Researcher: The target is repeat 2 of Stf, the side tail fibre of bacteriophage lambda: MPTASYVKYTAAIEPLLEGINAGTDSWKIALALTVNAADTTFTAGTTDLATAGGYTAGGNAASITSATQTAGTYKLVLASPAVWTGSGAGFTFRYAILWDATTSTPVAYWDYGSSVTVASGDAVTVTLDATNGVFQAT

The starting design is a 92-residue minibinder: SIEEEVLEEAEEAIEELEEDFKKYKEGEYPVPVATKDGESVSAKKPSKQSEASLQRIFKNAKKEILRQVISRYYDSEEEAQEAFARLVDRVQ

This is the structural model for those sequences.
Amino acid sequence: MPTASYVKYTAAIEPLLEGINAGTDSWKIALALTVNAADTTFTAGTTDLATAGGYTAGGNAASITSATQTAGTYKLVLASPAVWTGSGAGFTFRYAILWDATTSTPVAYWDYGSSVTVASGDAVTVTLDATNGVFQAT
Amino acid sequence: SIEEEVLEEAEEAIEELEEDFKKYKEGEYPVPVATKDGESVSAKKPSKQSEASLQRIFKNAKKEILRQVISRYYDSEEEAQEAFARLVDRVQ
């Protein structure tokens, strides 16, 4: 299986320092077939897949497990979002997008290198790293 | 033109999708595994699908690629919808 590539959105660093409250804001994982790291705003159903086939535009919430520093390294650790179960015609994605739903800010995405099809009755889970989190700052 | 740029970007992504769908038809279902930089992602292996179901899924995915690409080139929803209607038959 190809490994996913983690890519930060170009503009996200400014709101991460000035507008996002990473420890209290609502975080979501959305699924998409194309992405653009130059996007500054996330719009559900436009930036990600439209609602269809068992996917709901905007994706699924990823609750905060911890948001703190240790020895000067900040980590945002999120719990994995709820599973997606395909229905009807299903859906296909290639990217998972981490976005702040409180500020509508896309922060990063994972590129899986190939598409994943979730047909009716099939399921997909995005498992987030419980040790290193989805974001670190040193 | 804007429509030429949209078609070029969409066709590149669709070509990659077509290679993935050949793997699906051959029974090779990718299960993404994220590594490095502290993130991981996984998916369960999908069930087998009929040829007709796969063709429908593939057709829908091509339309989704076009919609997402269009959304990045047009500022208004009305213009994006009109562009989609003009271009959707071009990405088959």

Where do they meet?

Modeller: The binder's first helix lies against target Arg94, Ser115 and Thr117. A long loop passes target Trp110, Tyr112 and Asp122, and the second helix covers target Leu33, Thr34 and Leu49. Residues I don't assign to the target are the binder's. Every structure and binding verdict here is computed, not measured.

Researcher: Each trial makes swaps in the template, the best design so far. Would the R67S and S71Q variant lose grip?

Modeller: Yes, its predicted grip loosens greatly. In the second helix, Arg67 hydrogen-bonds to the backbone of target Gly45 and Asp48, whereas the short serine makes no lasting contact. Gln71 rests against target Thr46, apparently without compensating.

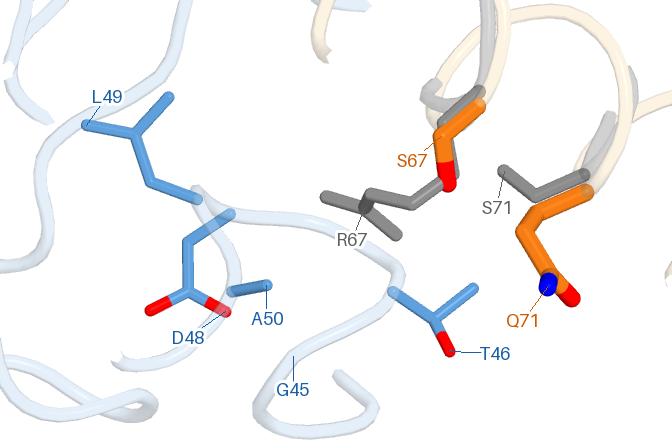
R67S and S71Q near target Gly45, Thr46 and Asp48, with old side chains gray, new ones orange and target residues blue. The close-ups each come from a single predicted structure, whose polar contacts are dashed; the text follows the consensus of the predictions, so the two can differ.

Researcher: What do P32F and Q68A do to binding?

Modeller: Decline, predicted to be large. Loop residue Pro32 only grazes target Met1, but Gln68 in the second helix hydrogen-bonds to the backbone of target Leu33, Thr34 and Thr47. Losing that amide may be why the variant cannot be placed reliably, though either swap could contribute.

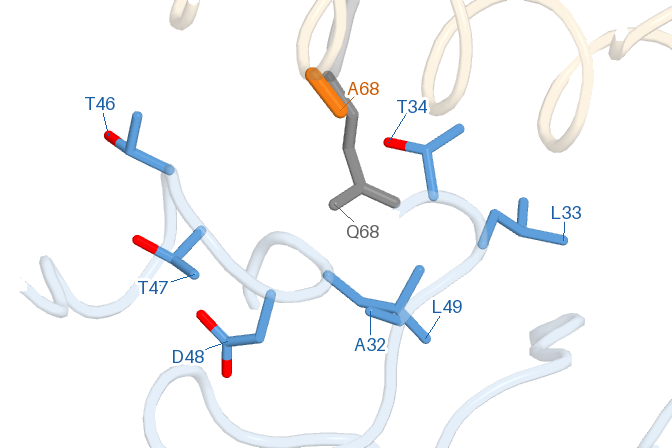
Q68A beside target Leu33, Thr34 and Thr47.

Researcher: Would you expect L17E and S42G to loosen the hold?

Modeller: Yes, the predicted hold is far looser, with no dependable binding position. Glu17 puts charge where the first helix brushes target Thr92 and Ser115. Ser42 pairs backbone to backbone with target Thr125; glycine could too, but may make the loop too flexible.

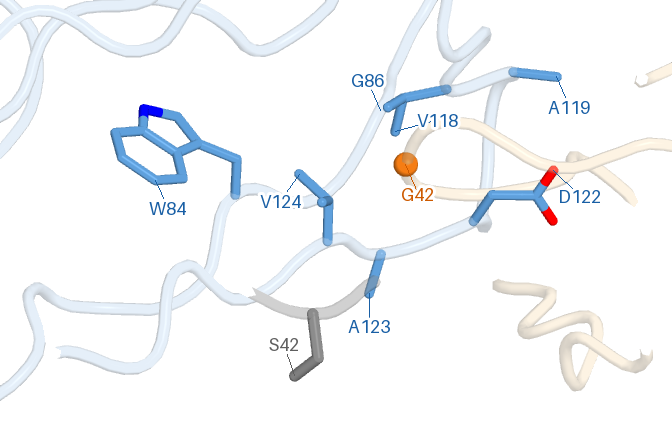
S42G, with the variant overlaid on the earlier pose, near target Asp122, Ala123 and Val124.

Researcher: Would a variant with E39D and V69A lose grip?

Modeller: Yes, the modelled grip weakens sharply. In the loop, Asp39 keeps glutamate's contact with target Trp110 and adds a hydrogen bond. In the second helix, Ala69 gives up a faint touch on target Thr34. These contacts don't explain the drop.

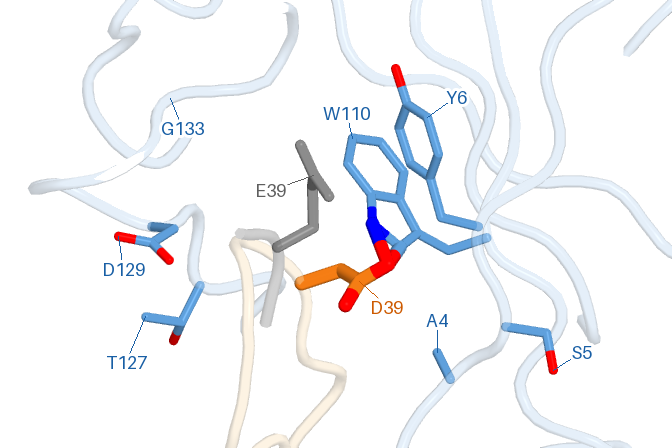
E39D near target Trp110, Thr127 and Asp129.

Researcher: A verdict on Y24K with P46K?

Modeller: Decline, a steep one in the prediction. Like tyrosine, Lys24 in the first helix lies against target Thr117, and it adds a hydrogen bond to target Ser115. Loop position 46 skims target Asp122 either way. The cost may lie in losing the aromatic ring or proline's rigidity.

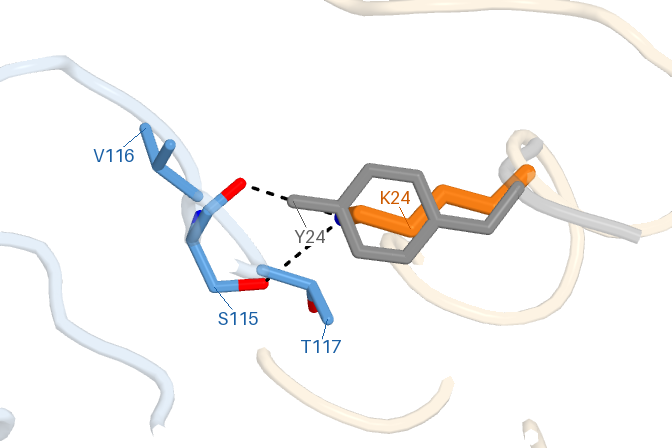
Y24K beside target Ser115, Val116 and Thr117.

Researcher: Should D20A and A34R loosen the hold?

Modeller: No, the predicted hold is about the same, and the template stays. Ala20 in the first helix still touches target Ser115 but loses aspartate's hydrogen bonds to it, suggesting they are dispensable. In the loop, Arg34 loses alanine's marginal contact with target Ala4.

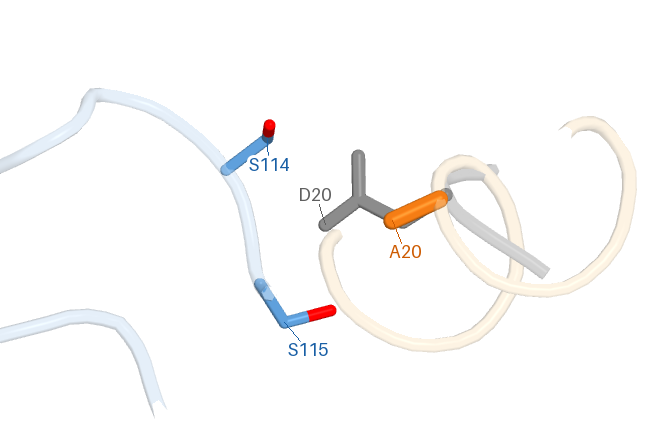
D20A beside target Ser114 and Ser115.

Researcher: If R67K and R72L were made, would the grip slip?

Modeller: Yes, severely in the prediction, which finds no trustworthy placement. In the template, Arg67 bonds to the backbone of target Gly45 and Asp48, and Arg72, further along the helix, to target Thr34. Lysine offers fewer hydrogen-bonding options and leucine's side chain none, a plausible cause.

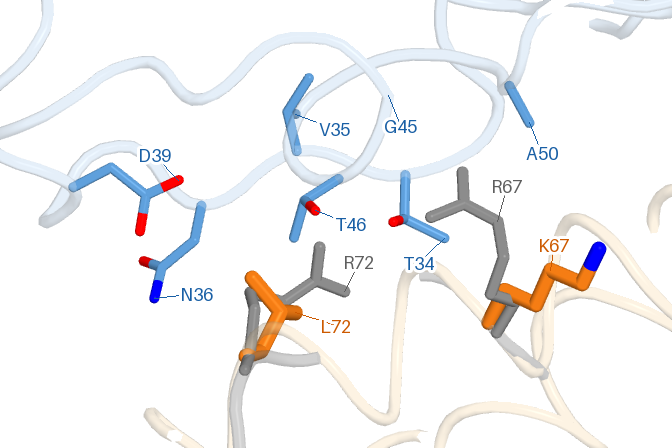
R67K and R72L near target Thr34, Asn36 and Gly45.

Researcher: Sum up I57D with Q68E.

Modeller: Decline, computed to be large, with the placement uncertain. In the second helix, Asp57 puts charge where isoleucine lay against target Thr117. Glu68 keeps glutamine's shape but cannot donate side-chain hydrogen bonds to the target backbone. Either could be responsible.

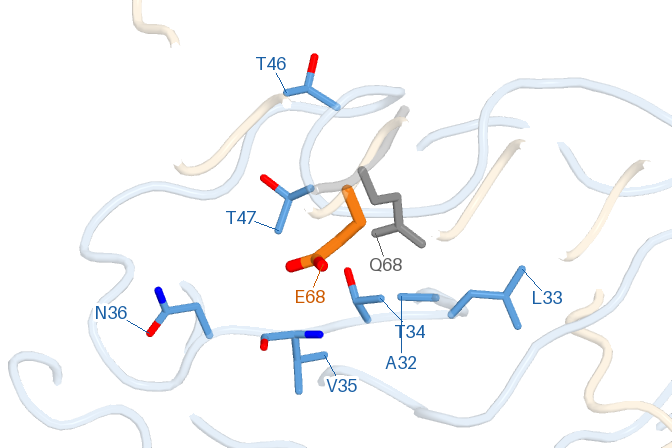
Q68E, with the variant overlaid on the earlier pose, near target Leu33, Thr34 and Thr47.

Researcher: Would you expect L17F and R56E to loosen the hold?

Modeller: No, they are predicted to tighten it, and both enter the template. Phe17 settles against target Thr92, which leucine hardly reached, perhaps because the ring fills more space. Glu56 in the second helix sits against target Ala89, which arginine only brushed. Glu64 also gains a hydrogen bond to the backbone of target Ala50. Neither swap can take sole credit.

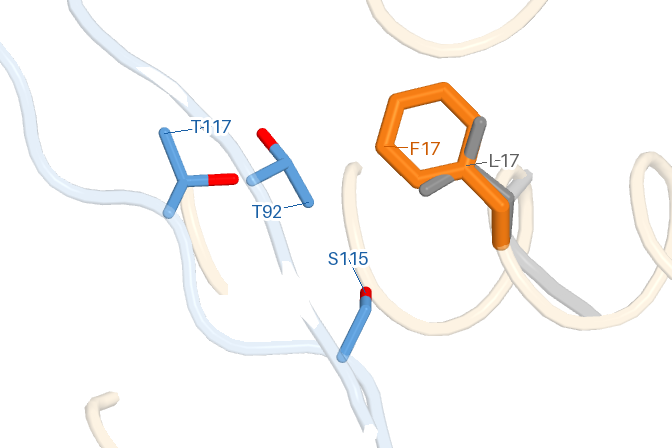
L17F near target Thr92, Ser115 and Thr117.

Researcher: Would that template lose grip with P46K and A61L?

Modeller: Yes, its predicted grip falls steeply, and no reliable arrangement emerges. Ala61 in the second helix lightly touches target Leu33 and Thr92, so leucine may crowd them. But Pro46, beside target Asp122, was also replaced in an earlier losing trial.

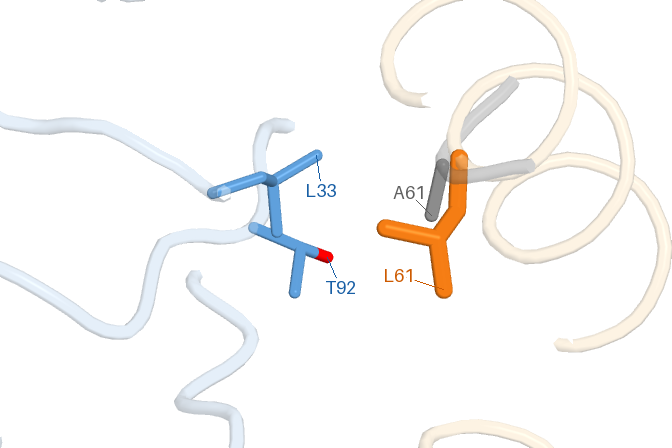
A61L beside target Leu33 and Thr92.

Researcher: Your word for A61D with S71P?

Modeller: Decline, predicted to be severe, without a convincing placement. Aspartate brings charge next to the target's nonpolar Leu33. Proline removes Ser71's hydrogen bond to the backbone of target Thr46 and may distort the helix.

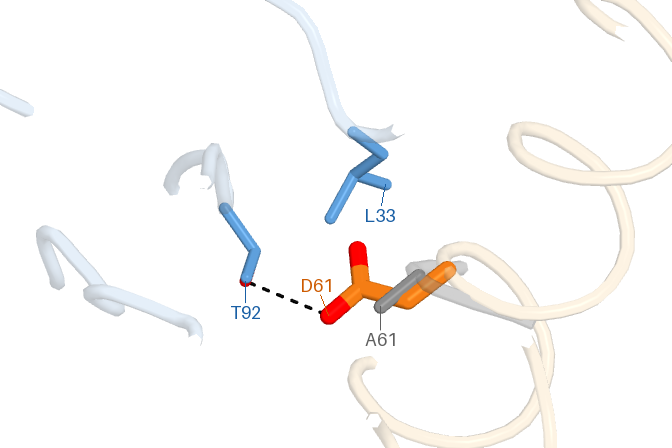
A61D beside target Leu33 and Thr92.

Researcher: Do you expect P30L and I57T to loosen the hold?

Modeller: Yes, the modelled hold loosens. Loop position 30 makes no lasting contact either way. Thr57 trades isoleucine's packing against target Thr117 for a hydrogen bond to the backbone of target Ala89. The binder shifts, and its loop loses contacts with target Phe93, Trp110 and Thr127. Nonpolar bulk at 57 may help seat the helix.

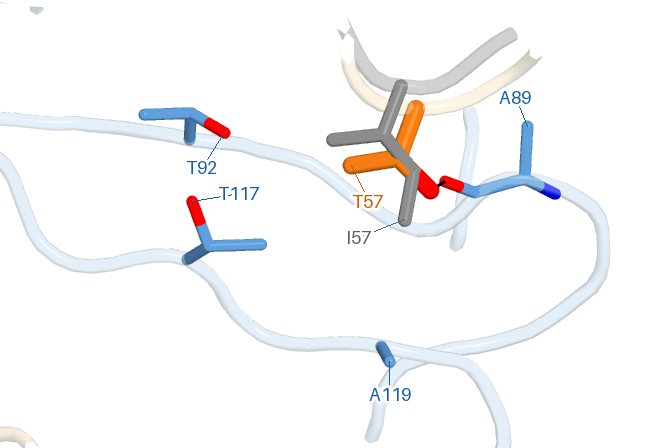
I57T near target Ala89, Thr92 and Thr117.

Researcher: Would the V33H and V41Y variant lose grip?

Modeller: No, its predicted grip stays about level, so neither loop swap is kept. Val33 touches target Pro2, while histidine hydrogen-bonds to the backbone of target Pro2 and Tyr112. Tyr41 makes only glancing contacts where valine nestled against target Phe93, Tyr112 and Val124. Gain and loss may cancel.

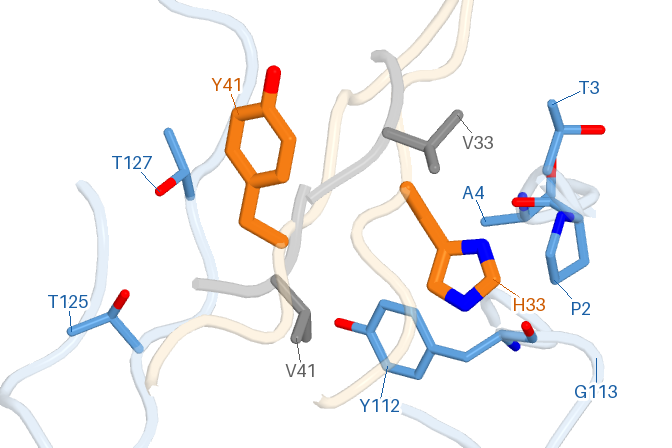
V41Y and V33H near target Pro2, Tyr112 and Thr125.

Researcher: Describe V41A with E64D.

Modeller: Improvement, as predicted, and both join the template. Ala41 gives up valine's packing, and neighbouring loop contacts go too. Asp64 in the second helix lets go of target Leu33, but keeps the contact with target Leu49 and the backbone bond to target Ala50. Ser53 and Ile57 now meet target Ala89, and Gln68 lies against target Thr34. The helix may seat better, through either swap.

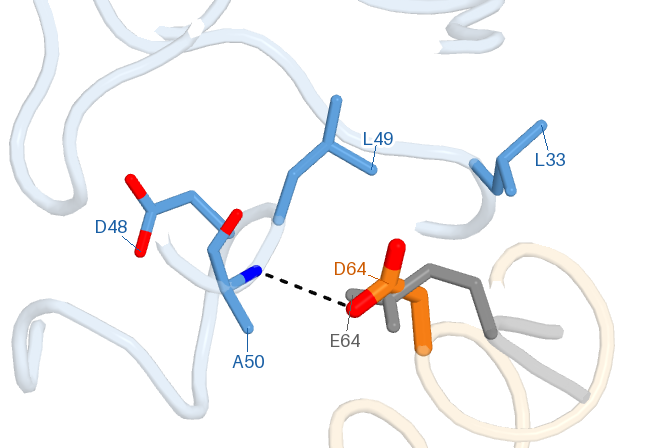
E64D near target Leu33, Leu49 and Ala50.

Researcher: Would you expect E16Q and A41V to loosen the hold?

Modeller: Yes, the computed hold loosens greatly. Neutral Gln16 loses the first helix's salt bridge to target Arg94, a likely cost. Val41 regains target Phe93 and Tyr112, but Ser53 and Ile57 leave target Ala89, so the bridge may not be the whole explanation.

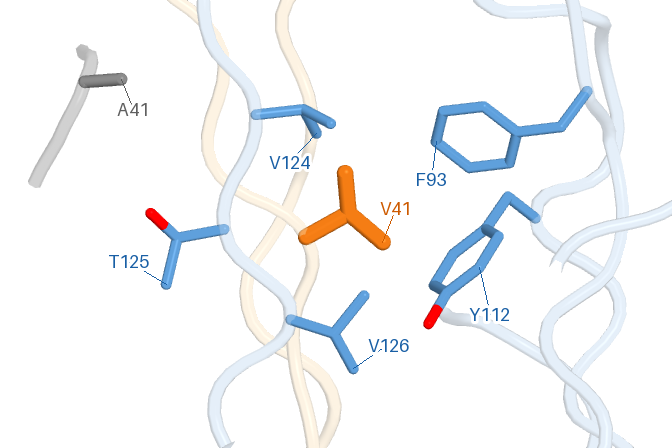
A41V, with the old binder overlaid on the new pose, near target Phe93, Tyr112 and Val124.

Researcher: Would the binder lose grip with Q49Y and D64N?

Modeller: Yes, its predicted grip is much weaker. Tyr49 in the loop still meets target Ala119, and Asn64 keeps aspartate's contacts. Ser53 leaves target Ala89, and Gln68 loses a bond to the backbone of target Asp48. The charge at 64 may matter, but the contacts hardly explain so large a fall.

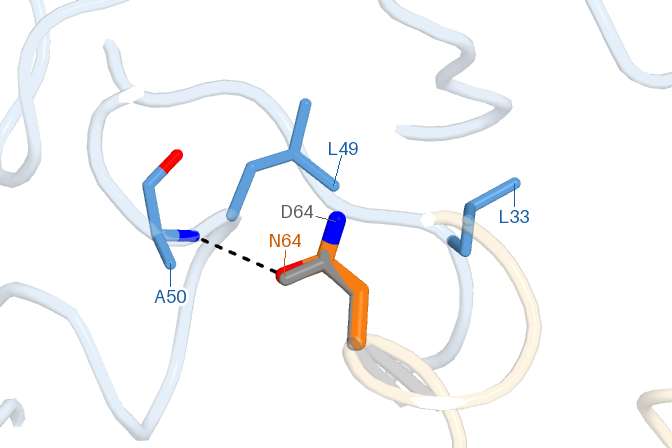
D64N near target Leu33, Leu49 and Ala50.

Researcher: A verdict on D64V with S71T?

Modeller: Decline, modelled as large. Val64 touches target Leu33 in place of Leu49 and loses the bond to target Ala50. Thr71 meets target Thr46 as serine did, while Ser53 and Ile57 leave target Ala89. Since the Asn64 variant kept that bond and also fell, the missing charge is a possible common cause.

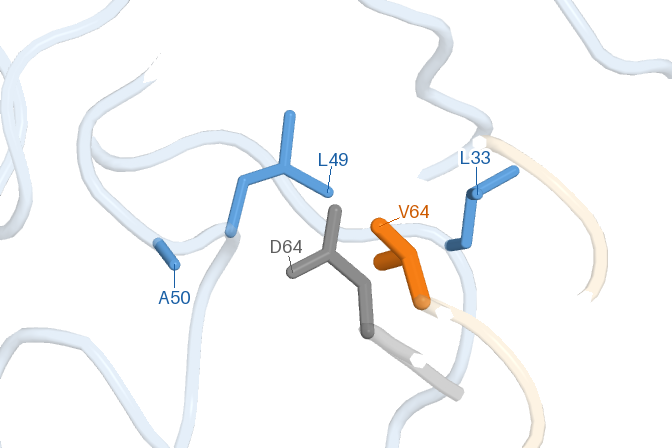
D64V near target Leu33, Leu49 and Ala50.

Researcher: Which design is best overall?

Modeller: The one carrying L17F, V41A, R56E and E64D, with a confidently modelled interface and far better predicted binding than the start: SIEEEVLEEAEEAIEEFEEDFKKYKEGEYPVPVATKDGESASAKKPSKQSEASLQEIFKNAKKDILRQVISRYYDSEEEAQEAFARLVDRVQ

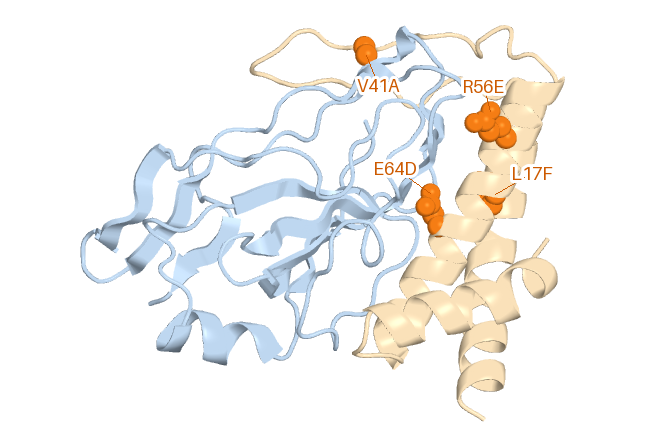
The whole final complex, with the target pale blue, the binder pale orange and side chains that differ from the start as orange spheres.

Researcher: What does this target want from a binder?

Modeller: Swaps came in pairs, so individual preferences are inferences. The predictions favor a second helix that hydrogen-bonds to the backbone of the target's loops, using a short acid at 64, glutamine at 68 and arginine at 72, with Arg67 alongside. They also favor nonpolar Ile57, a small residue at 61, and Glu56 against target Ala89. On the first helix, they favor an acid at 16 facing target Arg94, and aromatic rings at 17 and 24 against target Thr92 and Thr117. Asp20's hydrogen bonds and the loop's packing at 41 look dispensable.

The predictions disfavor neutralizing 16 or 64, polar residues at 57, bulk or charge at 61, proline within the second helix, and replacing Pro46, Arg67 or Gln68.